The binding site on this putative modified peptide from Xanthomonadaceae posed a problem of mixed chemistry. Its helices and loops placed acidic and basic side chains beside small hydrophobic patches, so a binder had to cover nonpolar surface without burying charges unpaired. The binder was a nanobody, numbered sequentially along its chain rather than by an antibody scheme. All structures were computational predictions, and all outcomes were calculated from their interfaces rather than measured.

Target sequence, possibly a single domain: MSSPSHAPLPTDIADRLLELLSTDDAFRQVFQKNPTAALSELGYEPARIQLESQDGPPGQGSAFYCMTSQQLASKEEIIQARKELAGHLAATGNHHVVFCFEAGKIASRVSRK

Starting nanobody: EVQLVESGGGLVQPGGSLRLSCAASGRTSNIHEMGWFRQAPGKGRELVASIFSRTGNTYYPDSVEGRFTISRDNAKRMVYLQMNSLRAEDTAVYYCAAGVLTEDGGLKRYWGQGTQVTVSS

Here is the predicted structure of the unmutated complex.
């Protein structure tokens, strides 16, 4: 079962994630392929543990499945939504999988509640 | 297709030091992370150090932190494990591993053949 909202990102990890997603093409490619691998690269220990113990591609059972996308939102879209995204990533109690990084969908998905 | 070759294992006394080397060859441009695992007789394999290719960020479990250091040579795709203050419980076969992100987003691991480290007086 996917439960990504039960382990919210620390504020410093969320800020670093959003900075790299809005500036760094190579990091964006890693993130779209595997959010767990990208978060591990940032030093986020829960992502590192998941990555080291499981080899499979990201799927509905993955702890960070809600961060996957078919098309990763552009740097501009992430910049424009950065404050809302930071709040969403750090918030507790997000039980619904919302795919908050899908291109064209950030505003509608992170403004729920 | 990544090939990994370890070297540097051996017999050492408690408190001693040893440096392991791992050479990666083949399609190394997609390596996301490299690391060292160890397996003692009758036990599961455990991670003892890792390093991410893009950032150089490292990780160590508590059992080796402060004693083991992973490092790399950027030009040669070499990874090293410096092991200091060795203890009998560090006796194990040490494996180099490389994690490669696949196009479907999975992580495929490649393993070396292992090198024996024995800590005994």
């Amino acid at each position: 079962m996917s439960s990504p909202s039960h382990a919210p990102l620390p504020t410093d990890i969320a800020d670093r994630l959003l900075e790299l997603l809005s500036t760094d093409d190579a990091f964006r490619q890693v993130f779209q392929k595997n959010p767990t691998a990208a978060l591990s690269e940032l030093g986020y220990e829960p992502a590192r543990i998941q990555l080291e113990s499981q080899d499979g591609p990201p799927g509905q059972g993955s702890a960070f499945y809600c961060m996957t996308s078919q098309q990763l939102a552009s740097k501009e879209e992430i910049i424009q939504a950065r404050k809302e995204l930071a709040g969403h990533l750090a918030a507790t109690g997000n039980h619904h999988v919302v795919f908050c990084f899908e291109a064209g969908k950030i505003a509608s998905r992170v403004s729920r509640k | 297709e990544v090939q990994l070759v370890e070297s540097g294992g051996g017999l050492v006394q408690p408190g001693g030091s040893l440096r392991l080397s791992c050479a990666a060859s083949g399609r190394t441009s997609n390596i996301h992370e490299m690391g060292w695992f160890r397996q003692a007789p009758g036990k599961g394999r455990e991670l003892v150090a890792s390093i991410f290719s893009r950032t150089g960020n490292t990780y160590y479990p508590d059992s080796v932190e402060g004693r083991f250091t992973i490092s790399r040579d950027n030009a040669k795709r070499m990874v090293y494990l410096q092991m200091n203050s060795l203890r009998a419980e560090d006796t194990a076969v040490y494996y180099c591993a490389a994690g490669v992100l696949t196009e479907d987003g999975g992580l495929k691991r490649y393993w070396g053949q292992g090198t024996q480290v024995t800590v005994s007086s």

Each mutant was built on the best design so far and compared with it.

## Mutant 1

With glycine 105 changed to valine and arginine 109 to asparagine, the binder was predicted to grip more loosely than the starting design. In CDR3, the Gly105 backbone had hydrogen-bonded to target Asn34, while Arg109 had bonded to the target's Leu51 backbone and formed a salt bridge with its Glu52. Short, neutral asparagine could not supply that bridge, but no reliable pose emerged to confirm the cause.

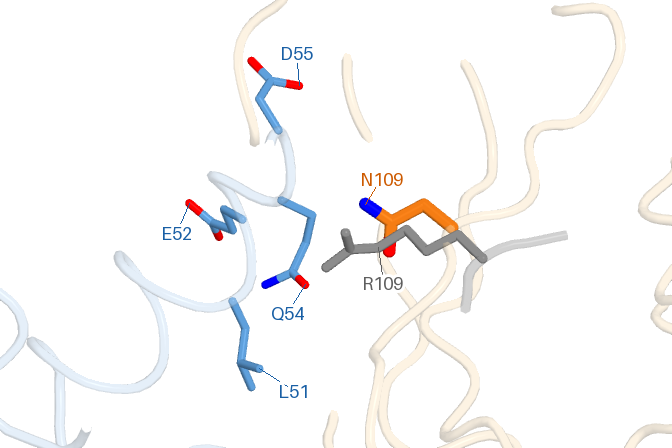
Arginine 109 (old side chain, gray) to asparagine (new, orange), beside target Leu51, Glu52 and Asp55 (blue). These views use one predicted model apiece and draw its polar contacts as dashes; only those that persist from model to model count as bonds in the text.

## Mutant 2

For histidine 32 to asparagine, threonine 55 to serine and glycine 105 to arginine, predicted binding strength shrank. His32 in CDR1 had rested on target Val30 and Ala37, and Thr55 in CDR2 on target Glu41. Their smaller replacements offered less packing surface, while arginine added bulk at the Asn34 contact. The mutant could not be placed with confidence.

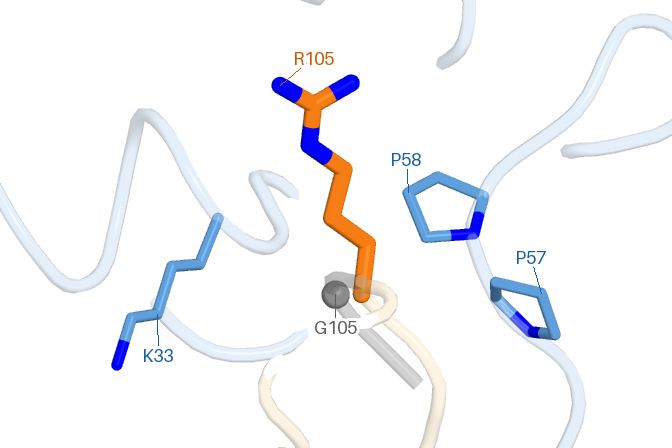
Glycine 105 to arginine, overlaid on the earlier pose near target Lys33, Pro57 and Pro58.

## Mutant 3

In silico, affinity declined for phenylalanine 52 to tyrosine with leucine 101 to lysine. Phe52 in CDR2 had lain against target Ser40 and Glu41, and Leu101 in CDR3 against target Asn34. Both replacements put polar groups on nonpolar side chains, possibly making them costlier to bury, though the new pose was uncertain.

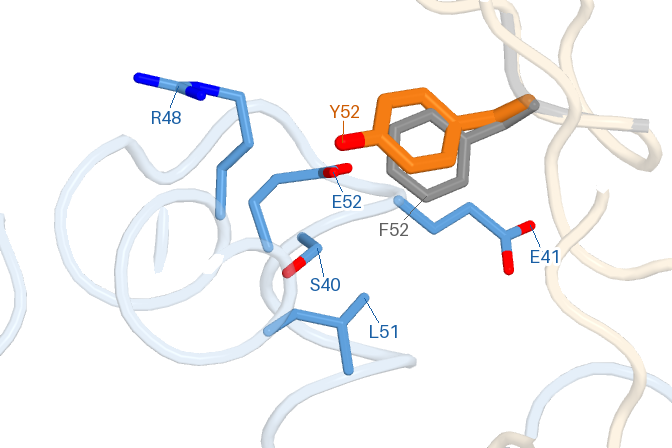
Phenylalanine 52 to tyrosine, overlaid on the earlier pose near target Ser40, Glu41 and Arg48.

## Mutant 4

Changing phenylalanine 52 to serine, tyrosine 59 to alanine and arginine 109 to tyrosine loosened the predicted grip. No dependable pose was found. CDR2 gave up two rings, including that of Tyr59, which had packed against and hydrogen-bonded to target Arg48, and CDR3 gave up the charge that paired with target Glu52.

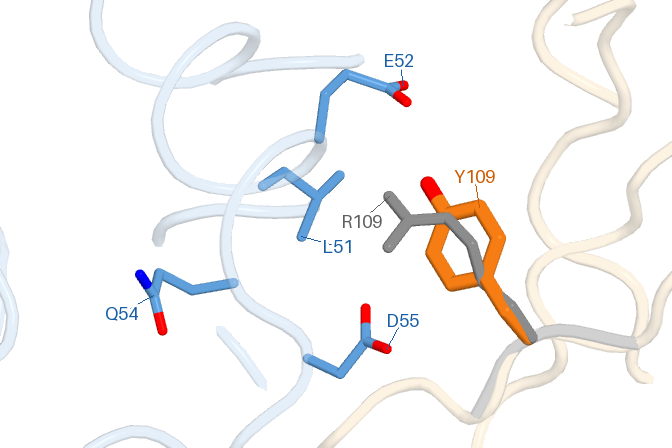
Arginine 109 to tyrosine, overlaid on the earlier pose near target Leu51, Glu52 and Asp55.

## Mutant 5

Computed binding strength fell for glycine 105 to asparagine with leucine 107 to valine. Leu107 in CDR3 had packed against target Leu51 and shared a backbone hydrogen bond with target Asp55. Valine may have been too short, or asparagine may have disturbed the loop near target Asn34; the modelled arrangement was too doubtful to tell.

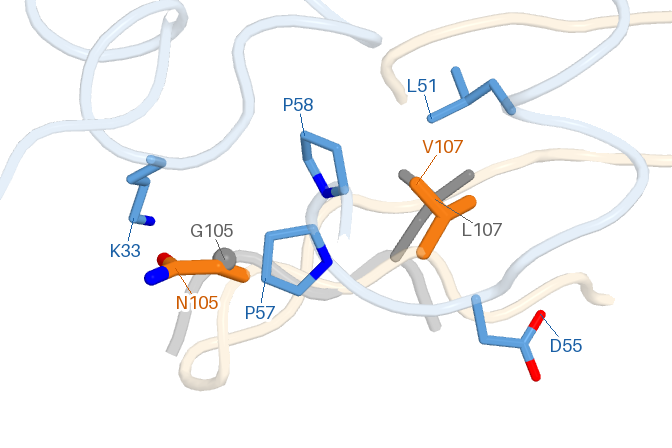
Glycine 105 to asparagine and leucine 107 to valine, with target Lys33, Leu51, Asp55 and Pro57.

## Mutant 6

In silico, histidine 32 to phenylalanine with leucine 107 to methionine improved affinity greatly, and both were carried forward. Phe32 kept histidine's contacts with target Val30 and Ala37 and also reached Glu41. Met107 reproduced leucine's contacts, so the larger, more hydrophobic ring was the likelier contributor, although it was not tested alone. Elsewhere, target Arg48 gained a salt bridge to binder Glu33 and a hydrogen bond to binder Ser50, while Arg109 lost its bond to the target backbone.

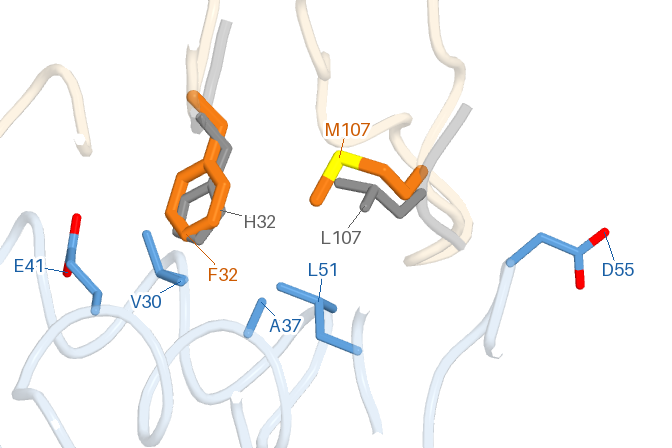
Histidine 32 to phenylalanine and leucine 107 to methionine, with target Val30, Ala37, Glu41, Leu51 and Asp55.

## Mutant 7

With glycine 106 changed to serine and arginine 109 to phenylalanine, the binder was predicted to grip about as tightly as the best design so far. Ser106 settled against target Gly56 and Pro57, which glycine had only grazed. Arg109 had been near the like charge of target Arg48, whereas Phe109 just brushed Leu51. Arginine thus seemed dispensable in this setting, but neither replacement was kept.

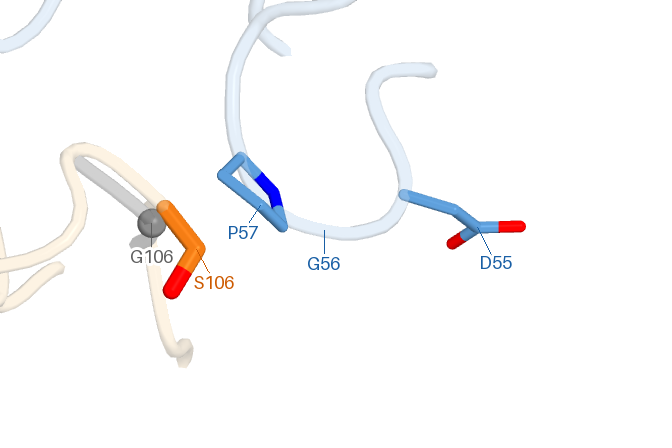
Glycine 106 to serine, beside target Asp55, Gly56 and Pro57.

## Mutant 8

For phenylalanine 52 to isoleucine with arginine 54 to leucine, predicted binding strength shrank sharply, and the pose became unreliable. Arg54 in CDR2 had formed salt bridges with target Asp24 and Glu41 while packing on Ala26 and Phe27. Leucine could not compensate those acids, and isoleucine lacked the flat face that Phe52 had presented to target Ser40, Glu41 and Arg48.

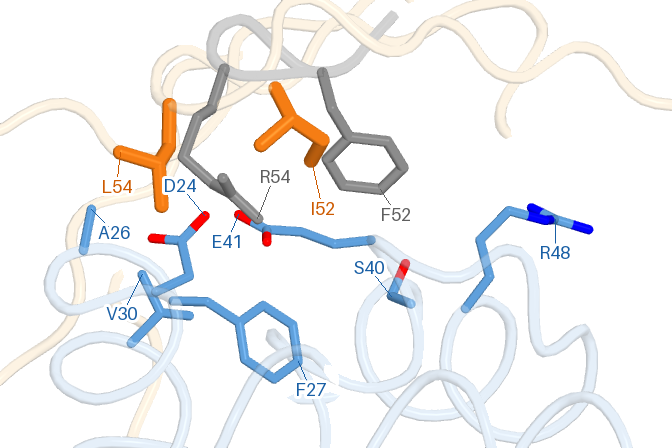
Arginine 54 to leucine and phenylalanine 52 to isoleucine, with target Asp24, Phe27, Ser40 and Glu41.

## Mutant 9

Computed affinity improved for aspartate 104 to glycine, glycine 106 to alanine and methionine 107 to leucine, and all three were kept. The contacts changed too little to explain the gain. Positions 104 and 106 still only skimmed the target around Pro57, with Gly104 also brushing Lys33, and the restored Leu107 engaged target Leu51 and Asp55 as methionine had. Altered CDR3 flexibility was one possibility.

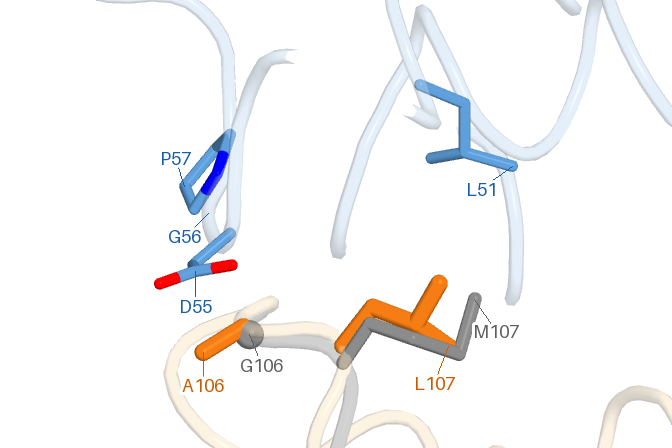
Methionine 107 to leucine and glycine 106 to alanine, with target Leu51, Asp55, Gly56 and Pro57.

## Mutant 10

Changing phenylalanine 32 to leucine and asparagine 57 to aspartate made the predicted grip much looser. Leu32 reached target Val30 but no longer Ala37 or Glu41. Asn57 in CDR2 had hydrogen-bonded to the target's Glu41 backbone; aspartate lacked the amide donor and hardly met that residue. Binder Leu101 and Ala106 gained packing, but Leu107 lost its backbone bond to target Asp55.

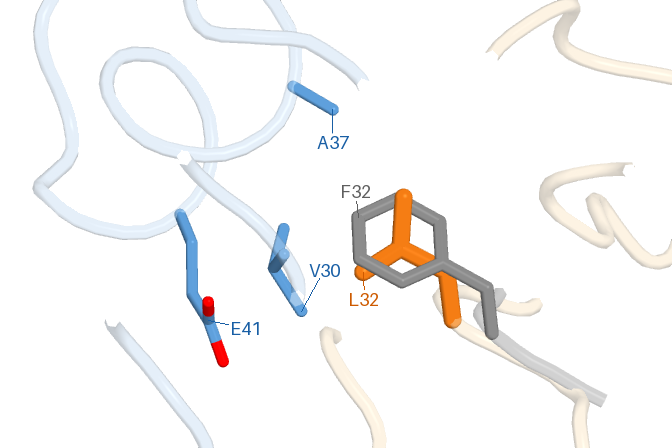
Phenylalanine 32 to leucine, beside target Val30, Ala37 and Glu41.

## Mutant 11

For glutamate 33 to isoleucine with tyrosine 59 to tryptophan, predicted binding strength grew, and both were carried forward. Binder Glu33 had paired with target Arg48 but also sat near the like charge of Glu52; isoleucine made no persistent contact. Tyr59 had packed on target Glu45 and Arg48, and Trp59 packed on Arg48 only. Relief of repulsion and a broader ring against the arginine may have outweighed the lost salt bridge and binder Ser50's lost hydrogen bond. Arg109 also moved away from target Arg48, switched its salt bridge from Glu52 to Asp55, and regained the Leu51 backbone.

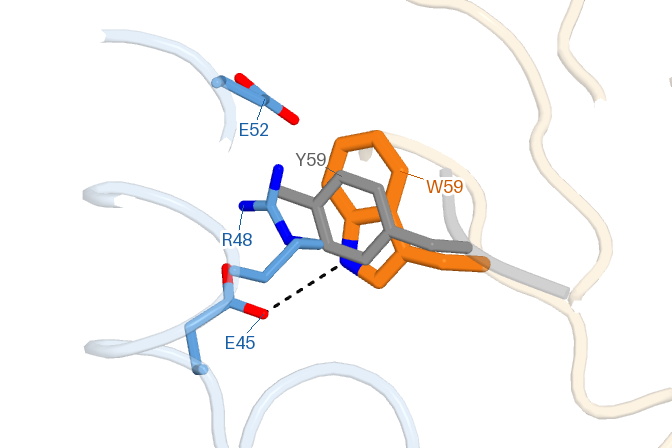
Tyrosine 59 to tryptophan, beside target Glu45, Arg48 and Glu52.

## Mutant 12

In silico, phenylalanine 52 to histidine, arginine 54 to tyrosine and threonine 55 to alanine lowered affinity steeply relative to the best design so far. His52 kept its packing and added a hydrogen bond to target Ser40. Tyr54, however, only lay against target Glu41, forfeiting both salt bridges and the Phe27 contact, and Ala55 scarcely reached Glu41. Binder Asn57 and Leu107 also lost their bonds to the target backbone. Unpaired target acids plausibly contributed.

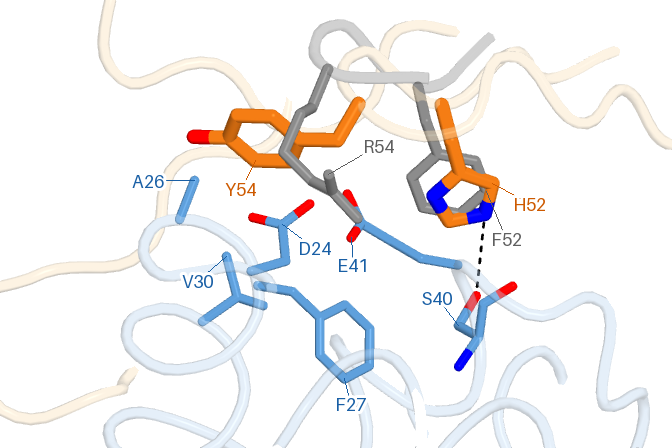
Arginine 54 to tyrosine and phenylalanine 52 to histidine, with target Asp24, Phe27, Ser40 and Glu41.

## Mutant 13

With phenylalanine 32 changed to tyrosine, glycine 105 to arginine and arginine 109 to leucine, the binder was expected to grip far more loosely. The replacements added a hydroxyl to the ring covering target Val30 and Ala37, put bulk beside Asn34, and removed the charge paired with Asp55. Without a trustworthy pose, their effects could not be traced.

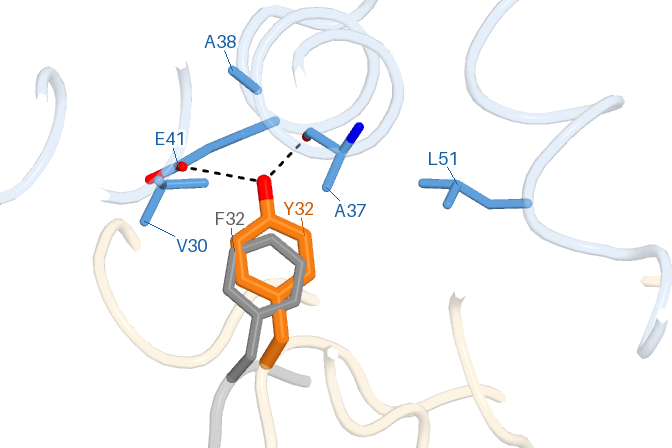
Phenylalanine 32 to tyrosine, beside target Val30, Ala37 and Glu41.

## Mutant 14

For threonine 102 to glycine, glycine 105 to aspartate and alanine 106 to proline, modelled binding strength dropped markedly. The pose shifted. Position 102 lost its faint contact with target Lys33, Asp105 no longer hydrogen-bonded to Asn34, and Pro106 only grazed Gly56. Binder Glu103 lost its salt bridge to target Lys33, and both Leu107 and Arg109 lost their bonds to Asp55, suggesting that CDR3 had been reshaped.

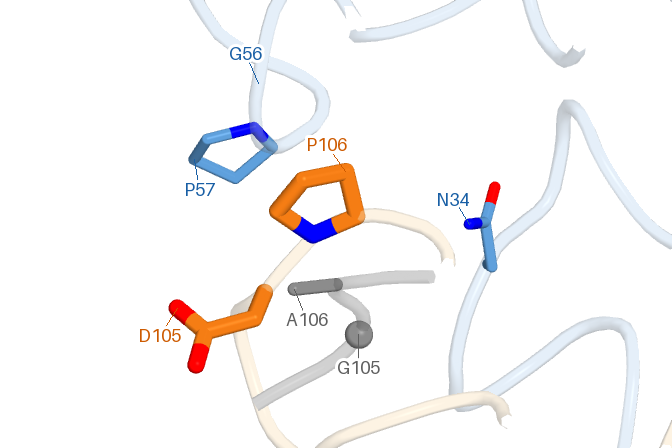
Glycine 105 to aspartate and alanine 106 to proline, with the old binder overlaid on the new pose near target Asn34, Gly56 and Pro57.

## Mutant 15

Computed affinity declined greatly for phenylalanine 32 to tyrosine, phenylalanine 52 to tyrosine and alanine 106 to glycine. Both rings kept most of their packing and gained hydrogen bonds, Tyr32 to target Glu41 and the Ala37 backbone, and Tyr52 to Ser40. Gly106 remained peripheral. Arg109 gained contacts with target Glu52, while Glu103 lost its bridge to target Lys33. The contacts did not readily explain so large a decline, although the new bonds may not have repaid the cost of stripping water from the hydroxyls.

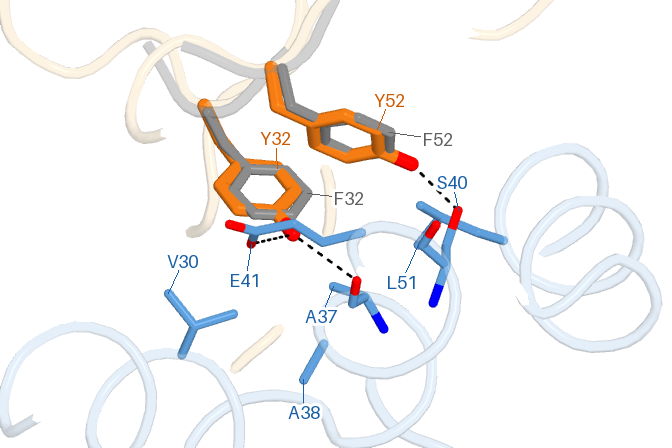
Phenylalanines 32 and 52 to tyrosine, with target Val30, Ala37, Ser40 and Glu41.

## Mutant 16

Changing alanine 106 to serine and leucine 107 to alanine greatly loosened the predicted grip. Ser106 packed against target Gly56 and Pro57, as in the neutral mutant 7, which pointed to position 107 as the likelier cause. Ala107 lost both the packing on target Leu51 and the backbone bond to Asp55. Binder Phe32 picked up Leu51 but lost Val30 and Glu41.

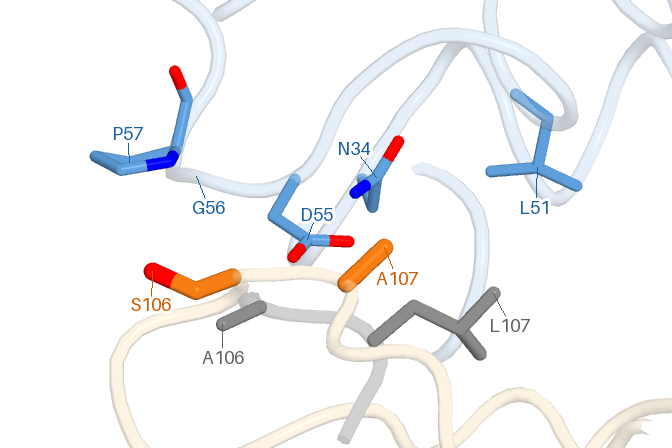
Leucine 107 to alanine and alanine 106 to serine, with target Leu51, Asp55, Gly56 and Pro57.

## Mutant 17

For leucine 101 to tyrosine, glycine 104 to tyrosine and alanine 106 to valine, predicted binding strength shrank drastically. Leu101 had rested on target Ala37, while the two small residues had skimmed the target near Lys33 and Pro57. Enlarging all three may have crowded CDR3, but no convincing pose was obtained.

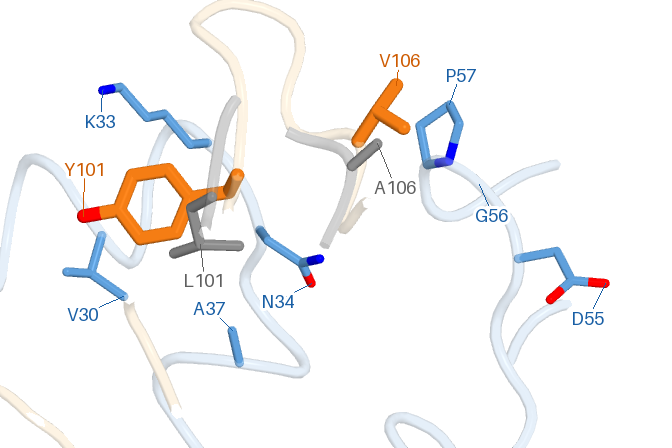
Leucine 101 to tyrosine and alanine 106 to valine, with target Lys33, Ala37, Gly56 and Pro57.

## Mutant 18

In silico, tryptophan 59 to tyrosine with glycine 105 to leucine reduced affinity substantially. Tyr59 still packed on target Arg48 and added a hydrogen bond to it. Leu105 gave up the backbone bond to target Asn34 and instead met Pro35, Ser62, Tyr65 and Thr68. The CDR3 bonds to target Lys33 and Asp55 disappeared, suggesting that a side chain at position 105 disturbed the loop's seating.

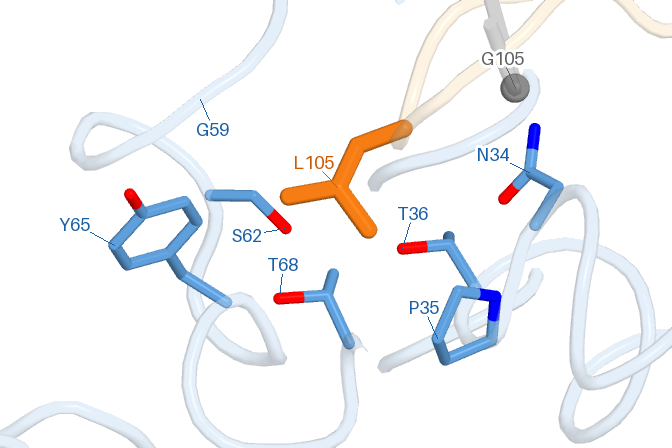
Glycine 105 to leucine, with the old binder overlaid on the new pose near target Asn34, Pro35, Ser62, Tyr65 and Thr68.

## Mutant 19

With phenylalanine 52 changed to leucine and leucine 107 to tyrosine, the predicted grip was far looser. Leu52 retained target Glu41 but lost Ser40, and binder Thr55 and Asn57 both lost their hold on Glu41. Tyr107 still packed on target Leu51 but lacked the backbone bond to Asp55, and Arg109 lost its bond to Leu51. Both loops appeared to fit less closely.

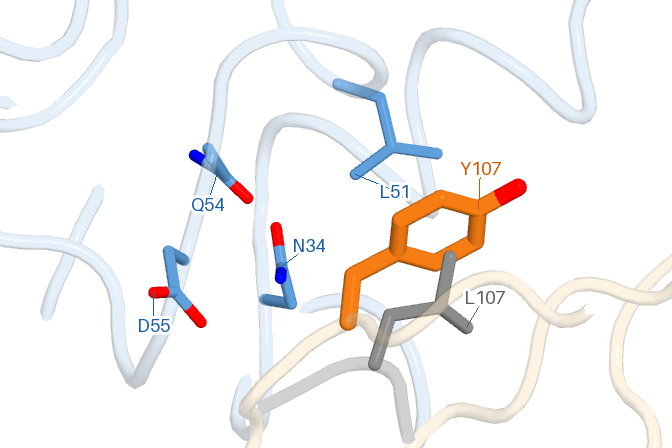
Leucine 107 to tyrosine, beside target Asn34, Leu51 and Asp55.

## The best design and the target's preferences

Mutant 11 was the best design overall, predicted to bind far more strongly than the start through an interface modelled with moderate confidence. It differed from the start at Phe32, Ile33, Trp59, Gly104 and Ala106.

Its sequence was: EVQLVESGGGLVQPGGSLRLSCAASGRTSNIFIMGWFRQAPGKGRELVASIFSRTGNTWYPDSVEGRFTISRDNAKRMVYLQMNSLRAEDTAVYYCAAGVLTEGGALKRYWGQGTQVTVSS

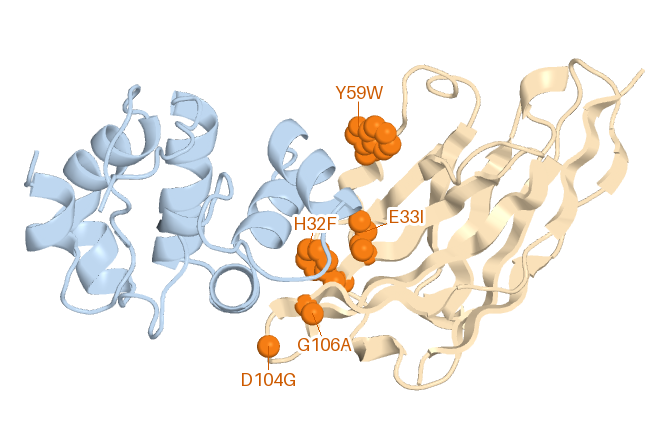
The whole complex, with the target pale blue, the binder pale orange and side chains differing from the start as orange spheres.

Because replacements were always combined, preferences at single positions remained inferences. The predictions favored phenylalanine at binder position 32, over target Val30, Ala37 and Glu41, and at 52, against Ser40 and Glu41. They favored Arg54 to pair with target Asp24 and Glu41, supported by Thr55 and the amide of Asn57. Near target Arg48 and Glu52, they favored tryptophan at 59 together with uncharged isoleucine at 33.

In CDR3, the predictions favored glycine at 105 for the backbone bond to target Asn34, small residues at 104 and 106, and leucine or methionine at 107 to cover target Leu51 while preserving the backbone bond to Asp55. Leu101 against target Ala37 and Glu103 opposite Lys33 added support, as did the more replaceable Arg109 opposite Asp55. The predictions argued against any side chain at 105, loss of the charge at 54, much shorter or aromatic residues at 107, and smaller or more polar substitutes for the two phenylalanines, even when these added hydrogen bonds.